# Mutational analysis of a nanobody against a *Kocuria carniphila* response regulator

The target was a response regulator transcription factor from *Kocuria carniphila*.

Target sequence, possibly a single domain: MHAQTHDLTIIGNVFQRLQAVRRSAGVPELTPREFDVLERLRQGLMNREIAEIFHITENTVEYHMKNLLQKLGARNRLEVIERASSLGI

Starting nanobody, numbered sequentially along the chain: EVQLVESGGGLVQAGGSLRLSCVASGINISGYAMAWYRQPPGNERDWVATIEGDVLNYADSVKGRFTVSRDNAKNTLYLQMNSLEPEDTATYYCWDDFESIWGQGTLVTVSS

Predicted structure:
């Protein structure tokens, strides 16, 4: 469980500051959920498994995945991981 | 700008009921994955319930006591909480999974 998504007071402020740093460095702005999806992809989880962990449907996971692919300029899950690694995220 | 505003929290005796509301603006909640989470004092935020379309999911600890629903015309998410227990004491948060946005929270205190 990612600390950023579960403490609105402190973690929310940290997330906003990180996004500002990423914006100034030209790194794509990912939502907290898109970061959560990326973390689960790195763990080798499939969309069904991610949906179970997040308590949402596979359709919603696919929505986040689509945005992640677009933001990272990736064609598939492996490229998402590779591109995120090269960007330091 | 997307905003979520929770209300309806308060002090209630064990065995009682409360209905929480979450009014959304800047998005249309119809068809979106919306959720309730809660953070008990001094603890981590826990998932409570999710609604996406007609699919409803509940944490085991609240099944049969809590009901999530929505009124699309009012763009409002609800949590009906029945048979409240002191362990239900927490700040309750509305969550929009699509925009990854939290509301400010509404405090529920259940006294024994």
């Amino acid at each position: 469980m990612h600390a950023q998504t579960h403490d609105l007071t402190i973690i929310g402020n940290v997330f906003q500051r990180l996004q500002a740093v990423r914006r100034s460095a030209g790194v794509p702005e990912l939502t907290p959920r898109e970061f959560d999806v990326l973390e689960r992809l790195r763990q080798g989880l499939m969309n069904r498994e991610i949906a179970e962990i997040f308590h949402i449907t596979e359709n919603t996971v696919e929505y986040h995945m689509k945005n992640l692919l677009q933001k990272l300029g990736a064609r598939n899950r492996l490229e998402v991981i590779e591109r995120a690694s090269s960007l330091g995220i | 700008e997307v905003q979520l505003v929770e209300s309806g929290g308060g002090l209630v005796q064990a065995g009682g009921s409360l209905r929480l509301s979450c009014v959304a603006s800047g998005i249309n909640i119809s068809g979106y994955a919306m959720a309730w989470y809660r953070q008990p004092p001094g603890n981590e935020r826990d998932w409570v319930a999710t609604i996406e379309g007609d699919v409803l999911n509940y944490a085991d600890s609240v099944k049969g006591r809590f009901t999530v629903s929505r009124d699309n015309a009012k763009n409002t998410l609800y949590l009906q909480m029945n048979s409240l227990e002191p362990e239900d004491t927490a700040t309750y948060y509305c969550w929009d999974d699509f925009e990854s946005i939290w509301g400010q929270g509404t405090l529920v205190t259940v006294s024994s």

All structures and binding outcomes were predicted computationally, and none was measured.

## 1. Aspartate in place of Asn28

This mutant carried aspartate in place of Asn28, in the binder's CDR1. The starting design had no reliable placement on the target, so Asn28 had no assignable contacts. The mutant was predicted to perform worse than the starting design, which remained the working design. It could not be placed reliably either, leaving the decline unexplained.

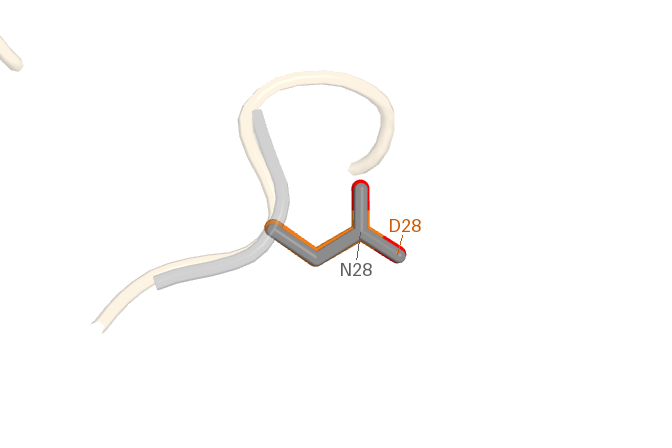
Aspartate (orange) in place of Asn28 (gray), with no target residue (blue in close-ups) near enough to draw. Here and below, any dashes link polar atoms that lie close in one sampled model; the text follows the consensus of the predictions, so the two can differ.

## 2. Serine in place of Thr50

Serine in place of Thr50 removed a methyl group from a CDR2 residue whose contacts were undefined. Binding was expected to decrease relative to the working design. No dependable complex emerged to suggest why, and threonine was retained.

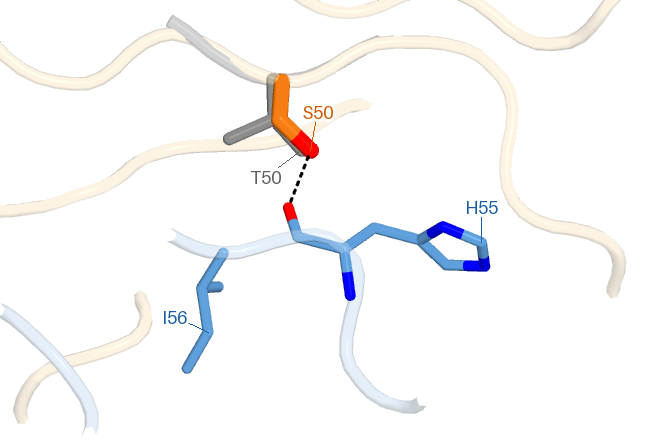
Serine in place of Thr50, with target His55 and Ile56.

## 3. Threonine in place of Asp97

Threonine in place of Asp97 removed a negative charge from CDR3, again at a position without known partners. Grafting it onto the working design loosened the predicted grip on the target. The binding mode remained unresolved, and the mutation was dropped.

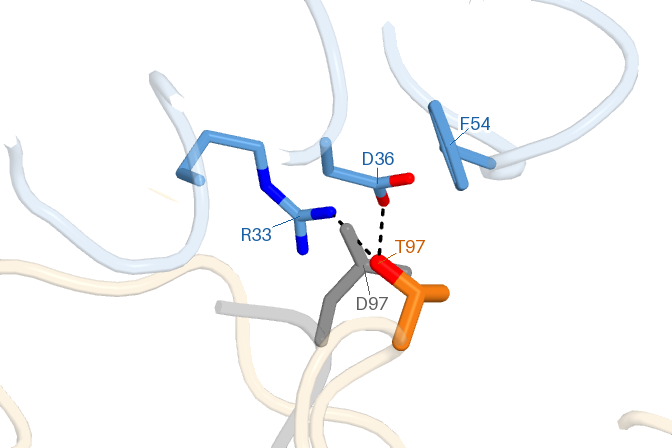
Threonine in place of Asp97, with target Arg33, Asp36 and Phe54.

## 4. Aspartate in place of Glu52, serine in place of Asp54

CDR2 received aspartate in place of Glu52 and serine in place of Asp54, neither of which had defined contacts. The mutant was predicted to outbind the working design and replaced it.

The binder now adopted a credible pose. Its Asp52 lay against target Thr57 and hydrogen-bonded to that residue's backbone and to the hydroxyls of Thr57 and Thr60, while binder Ser54 made no consistent contact. A short carboxylate plausibly suited these clustered donors, although the two mutations were not tested separately.

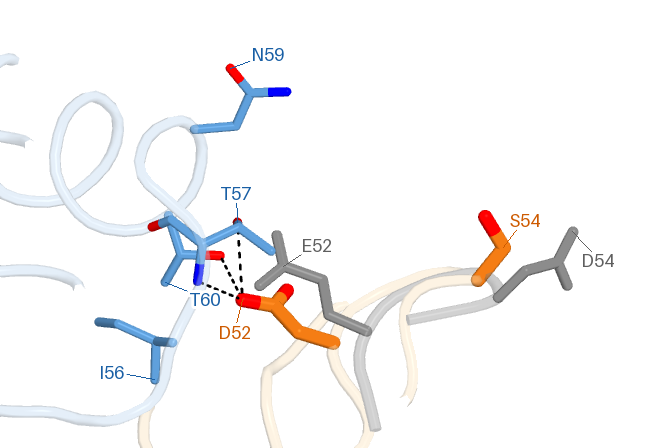
Aspartate in place of Glu52 and serine in place of Asp54, with target Ile56, Thr57, Asn59 and Thr60.

## 5. Asparagine in place of Asp52, leucine in place of Ser100

Asparagine in place of Asp52 neutralized the partner of target Thr57 and Thr60. Leucine in place of Ser100 enlarged a CDR3 residue that grazed target Pro32, Arg33 and Asp36. With both present, modelled binding was far worse, and they were discarded. No reliable pose survived, perhaps because an amide accepts hydrogen bonds less strongly than a carboxylate, though leucine could also have been responsible.

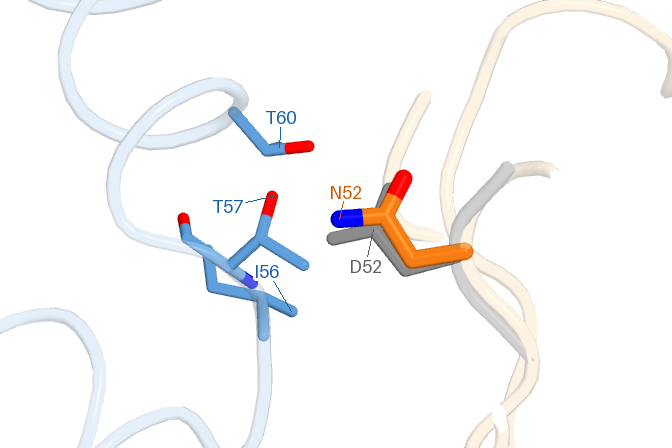
Asparagine in place of Asp52, with target Ile56, Thr57 and Thr60.

## 6. Arginine in place of Asn57

Arginine in place of Asn57 lengthened a CDR2 side chain that had no persistent target contact. The mutant was predicted to perform better than the working design and was carried forward. The pose shifted, with binder Arg57 resting against target His55 and hydrogen-bonding to the Ile56 backbone. Its greater reach probably made these contacts possible.

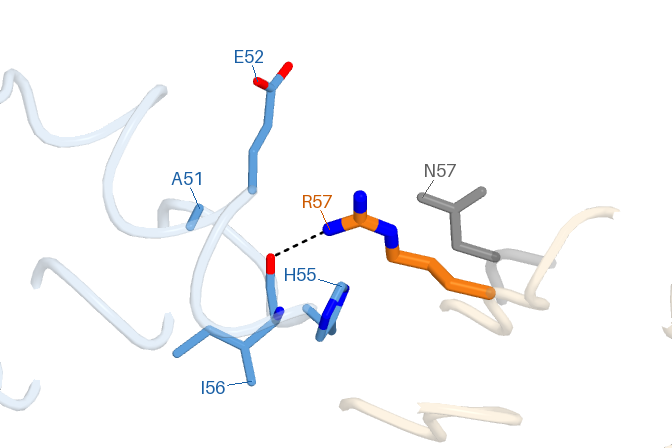
Arginine in place of Asn57, with target Ala51, Glu52, His55 and Ile56.

## 7. Valine in place of Ala33, serine in place of Asp52

Valine in place of Ala33 added bulk where CDR1 met target Ile56, and serine in place of Asp52 shortened the residue bonded to target Thr57 and Thr60. Binding was expected to decrease sharply relative to the working design, which was kept. The mutant had no trustworthy placement. Crowding by valine, loss of the carboxylate, or both could have accounted for this.

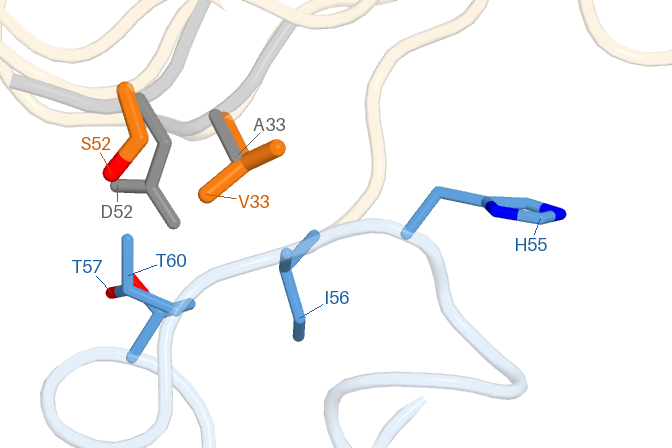
Valine in place of Ala33 and serine in place of Asp52, with target His55, Ile56, Thr57 and Thr60.

## 8. Alanine in place of Thr50, leucine in place of Arg57

This mutant combined alanine in place of Thr50 with leucine in place of Arg57. Both original CDR2 residues lay against target His55, with Thr50 hydrogen-bonded to its backbone and Arg57 to that of Ile56. Grafting the pair onto the working design greatly loosened its predicted grip, and neither was retained. The pose became uncertain, possibly because neither aliphatic side chain could hydrogen-bond to the target backbone.

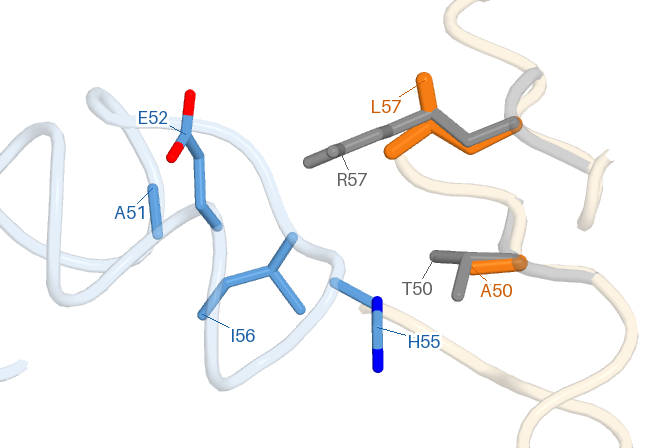
Alanine in place of Thr50 and leucine in place of Arg57, with target Ala51, Glu52, His55 and Ile56.

## 9. Asparagine in place of Glu99

Asparagine in place of Glu99 shortened and neutralized a CDR3 residue that only brushed target Pro32. The mutant was predicted to outbind the working design by a wide margin and succeeded it.

Asn99 itself made no lasting contact, but the pose shifted. Binder Ala33 moved from target Ile56 to Thr60, binder Phe98 also settled against Thr60, and binder Asp97 gained a backbone hydrogen bond to target His64. The benefit thus appeared indirect, perhaps arising from better seating of CDR3.

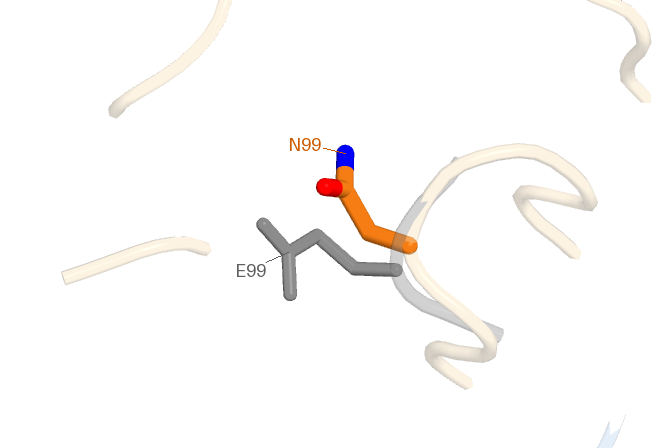
Asparagine in place of Glu99, with no target residue near enough to draw.

## 10. Methionine in place of Asp52

Methionine in place of Asp52 put a flexible, nonpolar side chain at the CDR2 position bonded to target Thr57 and Thr60. With it, modelled binding was far worse than that of the working design, and aspartate stayed. This single mutation was enough to leave the pose unresolved, suggesting that the aspartate's hydrogen bonds anchored the binder.

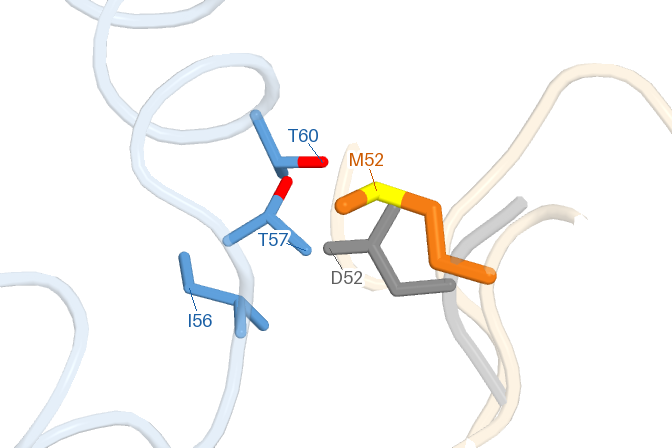
Methionine in place of Asp52, with target Ile56, Thr57 and Thr60.

## 11. Asparagine in place of Tyr32, threonine in place of Val55

The binder received asparagine in place of Tyr32, a CDR1 residue without stable contacts, and threonine in place of Val55, which rested against target Thr57 from CDR2. The mutant was predicted to perform better than the working design, and both mutations were adopted.

Thr55 preserved the valine's contact, and Asn32 found no regular partner. Elsewhere, binder Trp95 gained packing against target Arg33, while binder Arg57 lost its packing against target His55. Threonine, shaped like valine but polar, may have suited its neighbor better, although neither mutation could be credited alone.

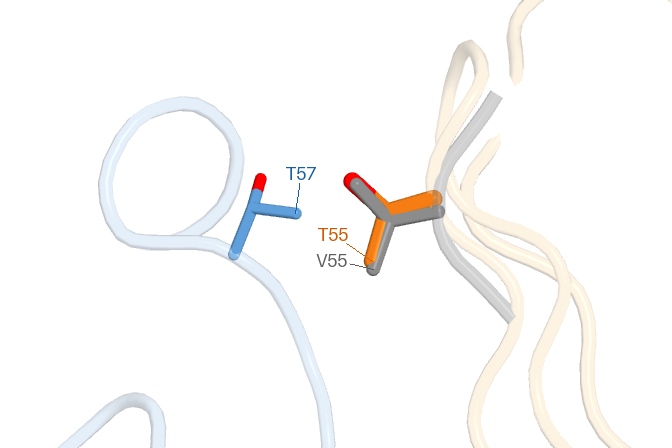
Threonine in place of Val55, with target Thr57.

## 12. Leucine in place of Asp52

Leucine in place of Asp52 substituted a similarly branched hydrocarbon for the partner of target Thr57 and Thr60. Binding was expected to fall steeply relative to the working design, so the mutation was rejected. The binder took a different pose, in which Leu52 merely skimmed target Leu41, Gly44, Arg77, Leu78 and Ile81. Shape apparently could not substitute for hydrogen bonding.

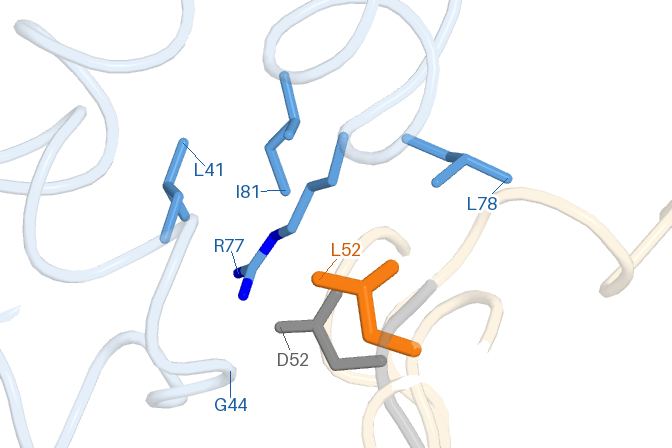
Leucine in place of Asp52, with target Leu41, Gly44, Arg77, Leu78 and Ile81.

## 13. Tyrosine in place of Thr50, isoleucine in place of Ser100

Tyrosine in place of Thr50 was paired with isoleucine in place of Ser100. Thr50 hydrogen-bonded to the target His55 backbone, while Ser100 by now lay against target Pro32 and bonded to the Arg33 backbone. Grafting both onto the working design severely weakened its computed grip, and they were set aside. No dependable pose remained. Either larger side chain might have obstructed close approach to the target backbone.

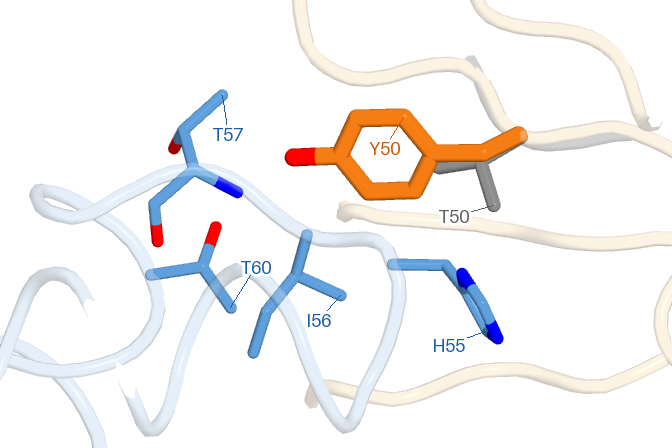
Tyrosine in place of Thr50, with target His55, Ile56, Thr57 and Thr60.

## 14. Tyrosine in place of Ser100

Tyrosine in place of Ser100 introduced a ring at the CDR3 contact with target Pro32 and the Arg33 backbone. The mutant was predicted to underperform the working design greatly and was not kept. Tyr100 leaned on both target residues but lacked the hydrogen bond, and binder Trp95 and Asp97 lost their packing against Arg33. The ring probably disturbed more than it added.

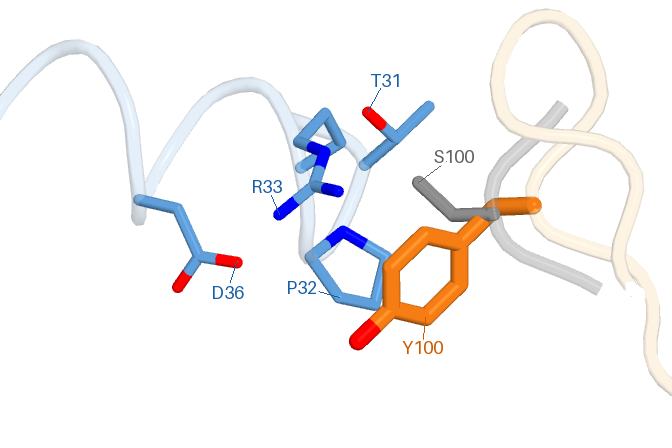
Tyrosine in place of Ser100, with target Thr31, Pro32, Arg33 and Asp36.

## 15. Asparagine in place of Ser100

Asparagine in place of Ser100 exchanged the hydroxyl beside target Pro32 and Arg33 for an amide. With this mutation, modelled binding was far worse, and serine was retained.

Asn100 still met Pro32 but made no bond to the Arg33 backbone. Binder Trp95 lost its packing against Arg33, and Asp97 its backbone bond to target His64, although Arg57 regained target His55. Polarity alone seemed insufficient here.

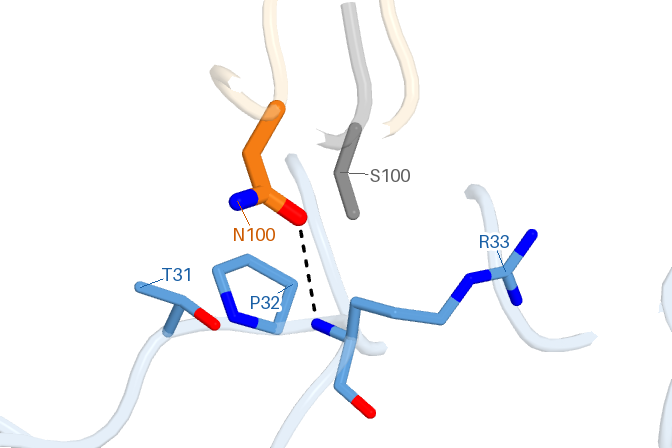
Asparagine in place of Ser100, with target Thr31, Pro32 and Arg33.

## 16. Valine in place of Arg57, threonine in place of Ser100

Valine in place of Arg57 shortened a CDR2 residue that now only grazed target Ala51, Glu52, His55 and Ile56. Threonine in place of Ser100 added a methyl group beside target Pro32 and Arg33. The mutant was predicted to perform far worse than the working design and was dropped.

Val57 had no sustained contact. Thr100 touched Arg33 without the backbone bond, and binder Trp95 and Asp97 no longer packed against Arg33. Branching may have misaligned the hydroxyl, but a contribution from valine could not be excluded.

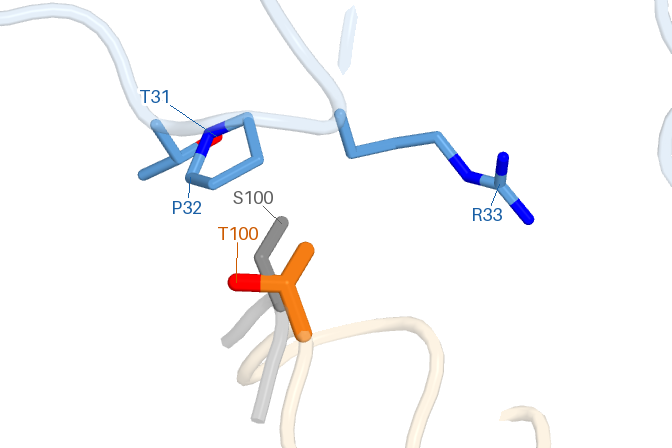
Threonine in place of Ser100, with target Thr31, Pro32 and Arg33.

## 17. Methionine in place of Phe98

Methionine in place of Phe98 removed the CDR3 ring lying against target Thr60 and Tyr63. Binding was expected to stay about level with the working design, which was left unchanged. Met98 covered the same residues, although binder Trp95 lost its packing against target Arg33. Hydrophobic bulk therefore seemed more important than aromaticity.

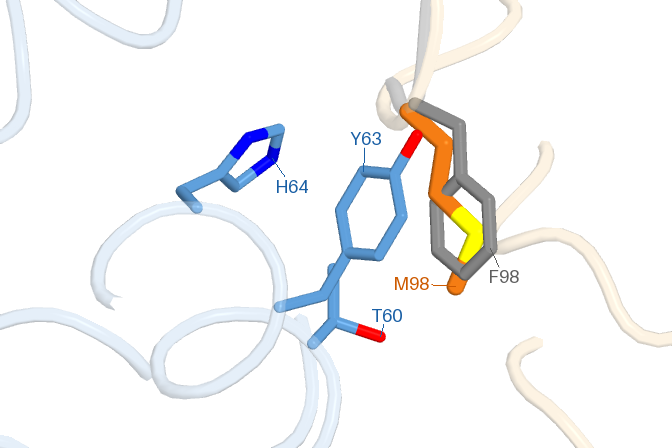
Methionine in place of Phe98, with target Thr60, Tyr63 and His64.

## Final design and target preferences

The best design was mutant 11, which had a confidently modelled interface and was predicted to bind far better than the starting nanobody. It carried asparagine in place of Tyr32 and of Glu99, aspartate in place of Glu52, serine in place of Asp54, threonine in place of Val55, and arginine in place of Asn57.

Final sequence: EVQLVESGGGLVQAGGSLRLSCVASGINISGNAMAWYRQPPGNERDWVATIDGSTLRYADSVKGRFTVSRDNAKNTLYLQMNSLEPEDTATYYCWDDFNSIWGQGTLVTVSS

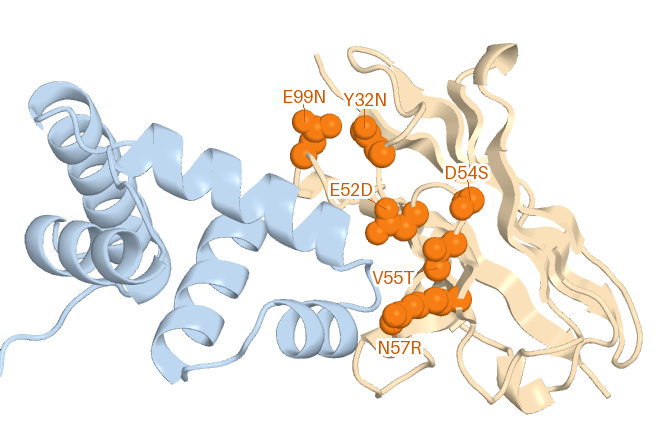
The final complex, with the target pale blue, the binder pale orange and side chains differing from the start as orange spheres.

The predictions favored short hydrogen-bonding side chains close to the target backbone: binder Asp52 at target Thr57 and Thr60, and binder Ser100 at target Pro32 and Arg33. Binder Thr50 appeared to play a similar role at target His55, while binder Asp97 formed a salt bridge with target Arg33 and hydrogen bonds with His64.

Packing surrounded these bonds, with the binder's framework Trp47 against target His55, Ala33 against Thr60, Thr55 against Thr57, and Trp95 against Arg33. Phenylalanine or methionine at binder position 98 served to cover target Thr60 and Tyr63, and asparagine was strongly preferred to glutamate at position 99 despite having no consistent contact. The predictions argued most clearly against nonpolar residues at binder position 52 and against enlarging Ser100, even with a polar side chain.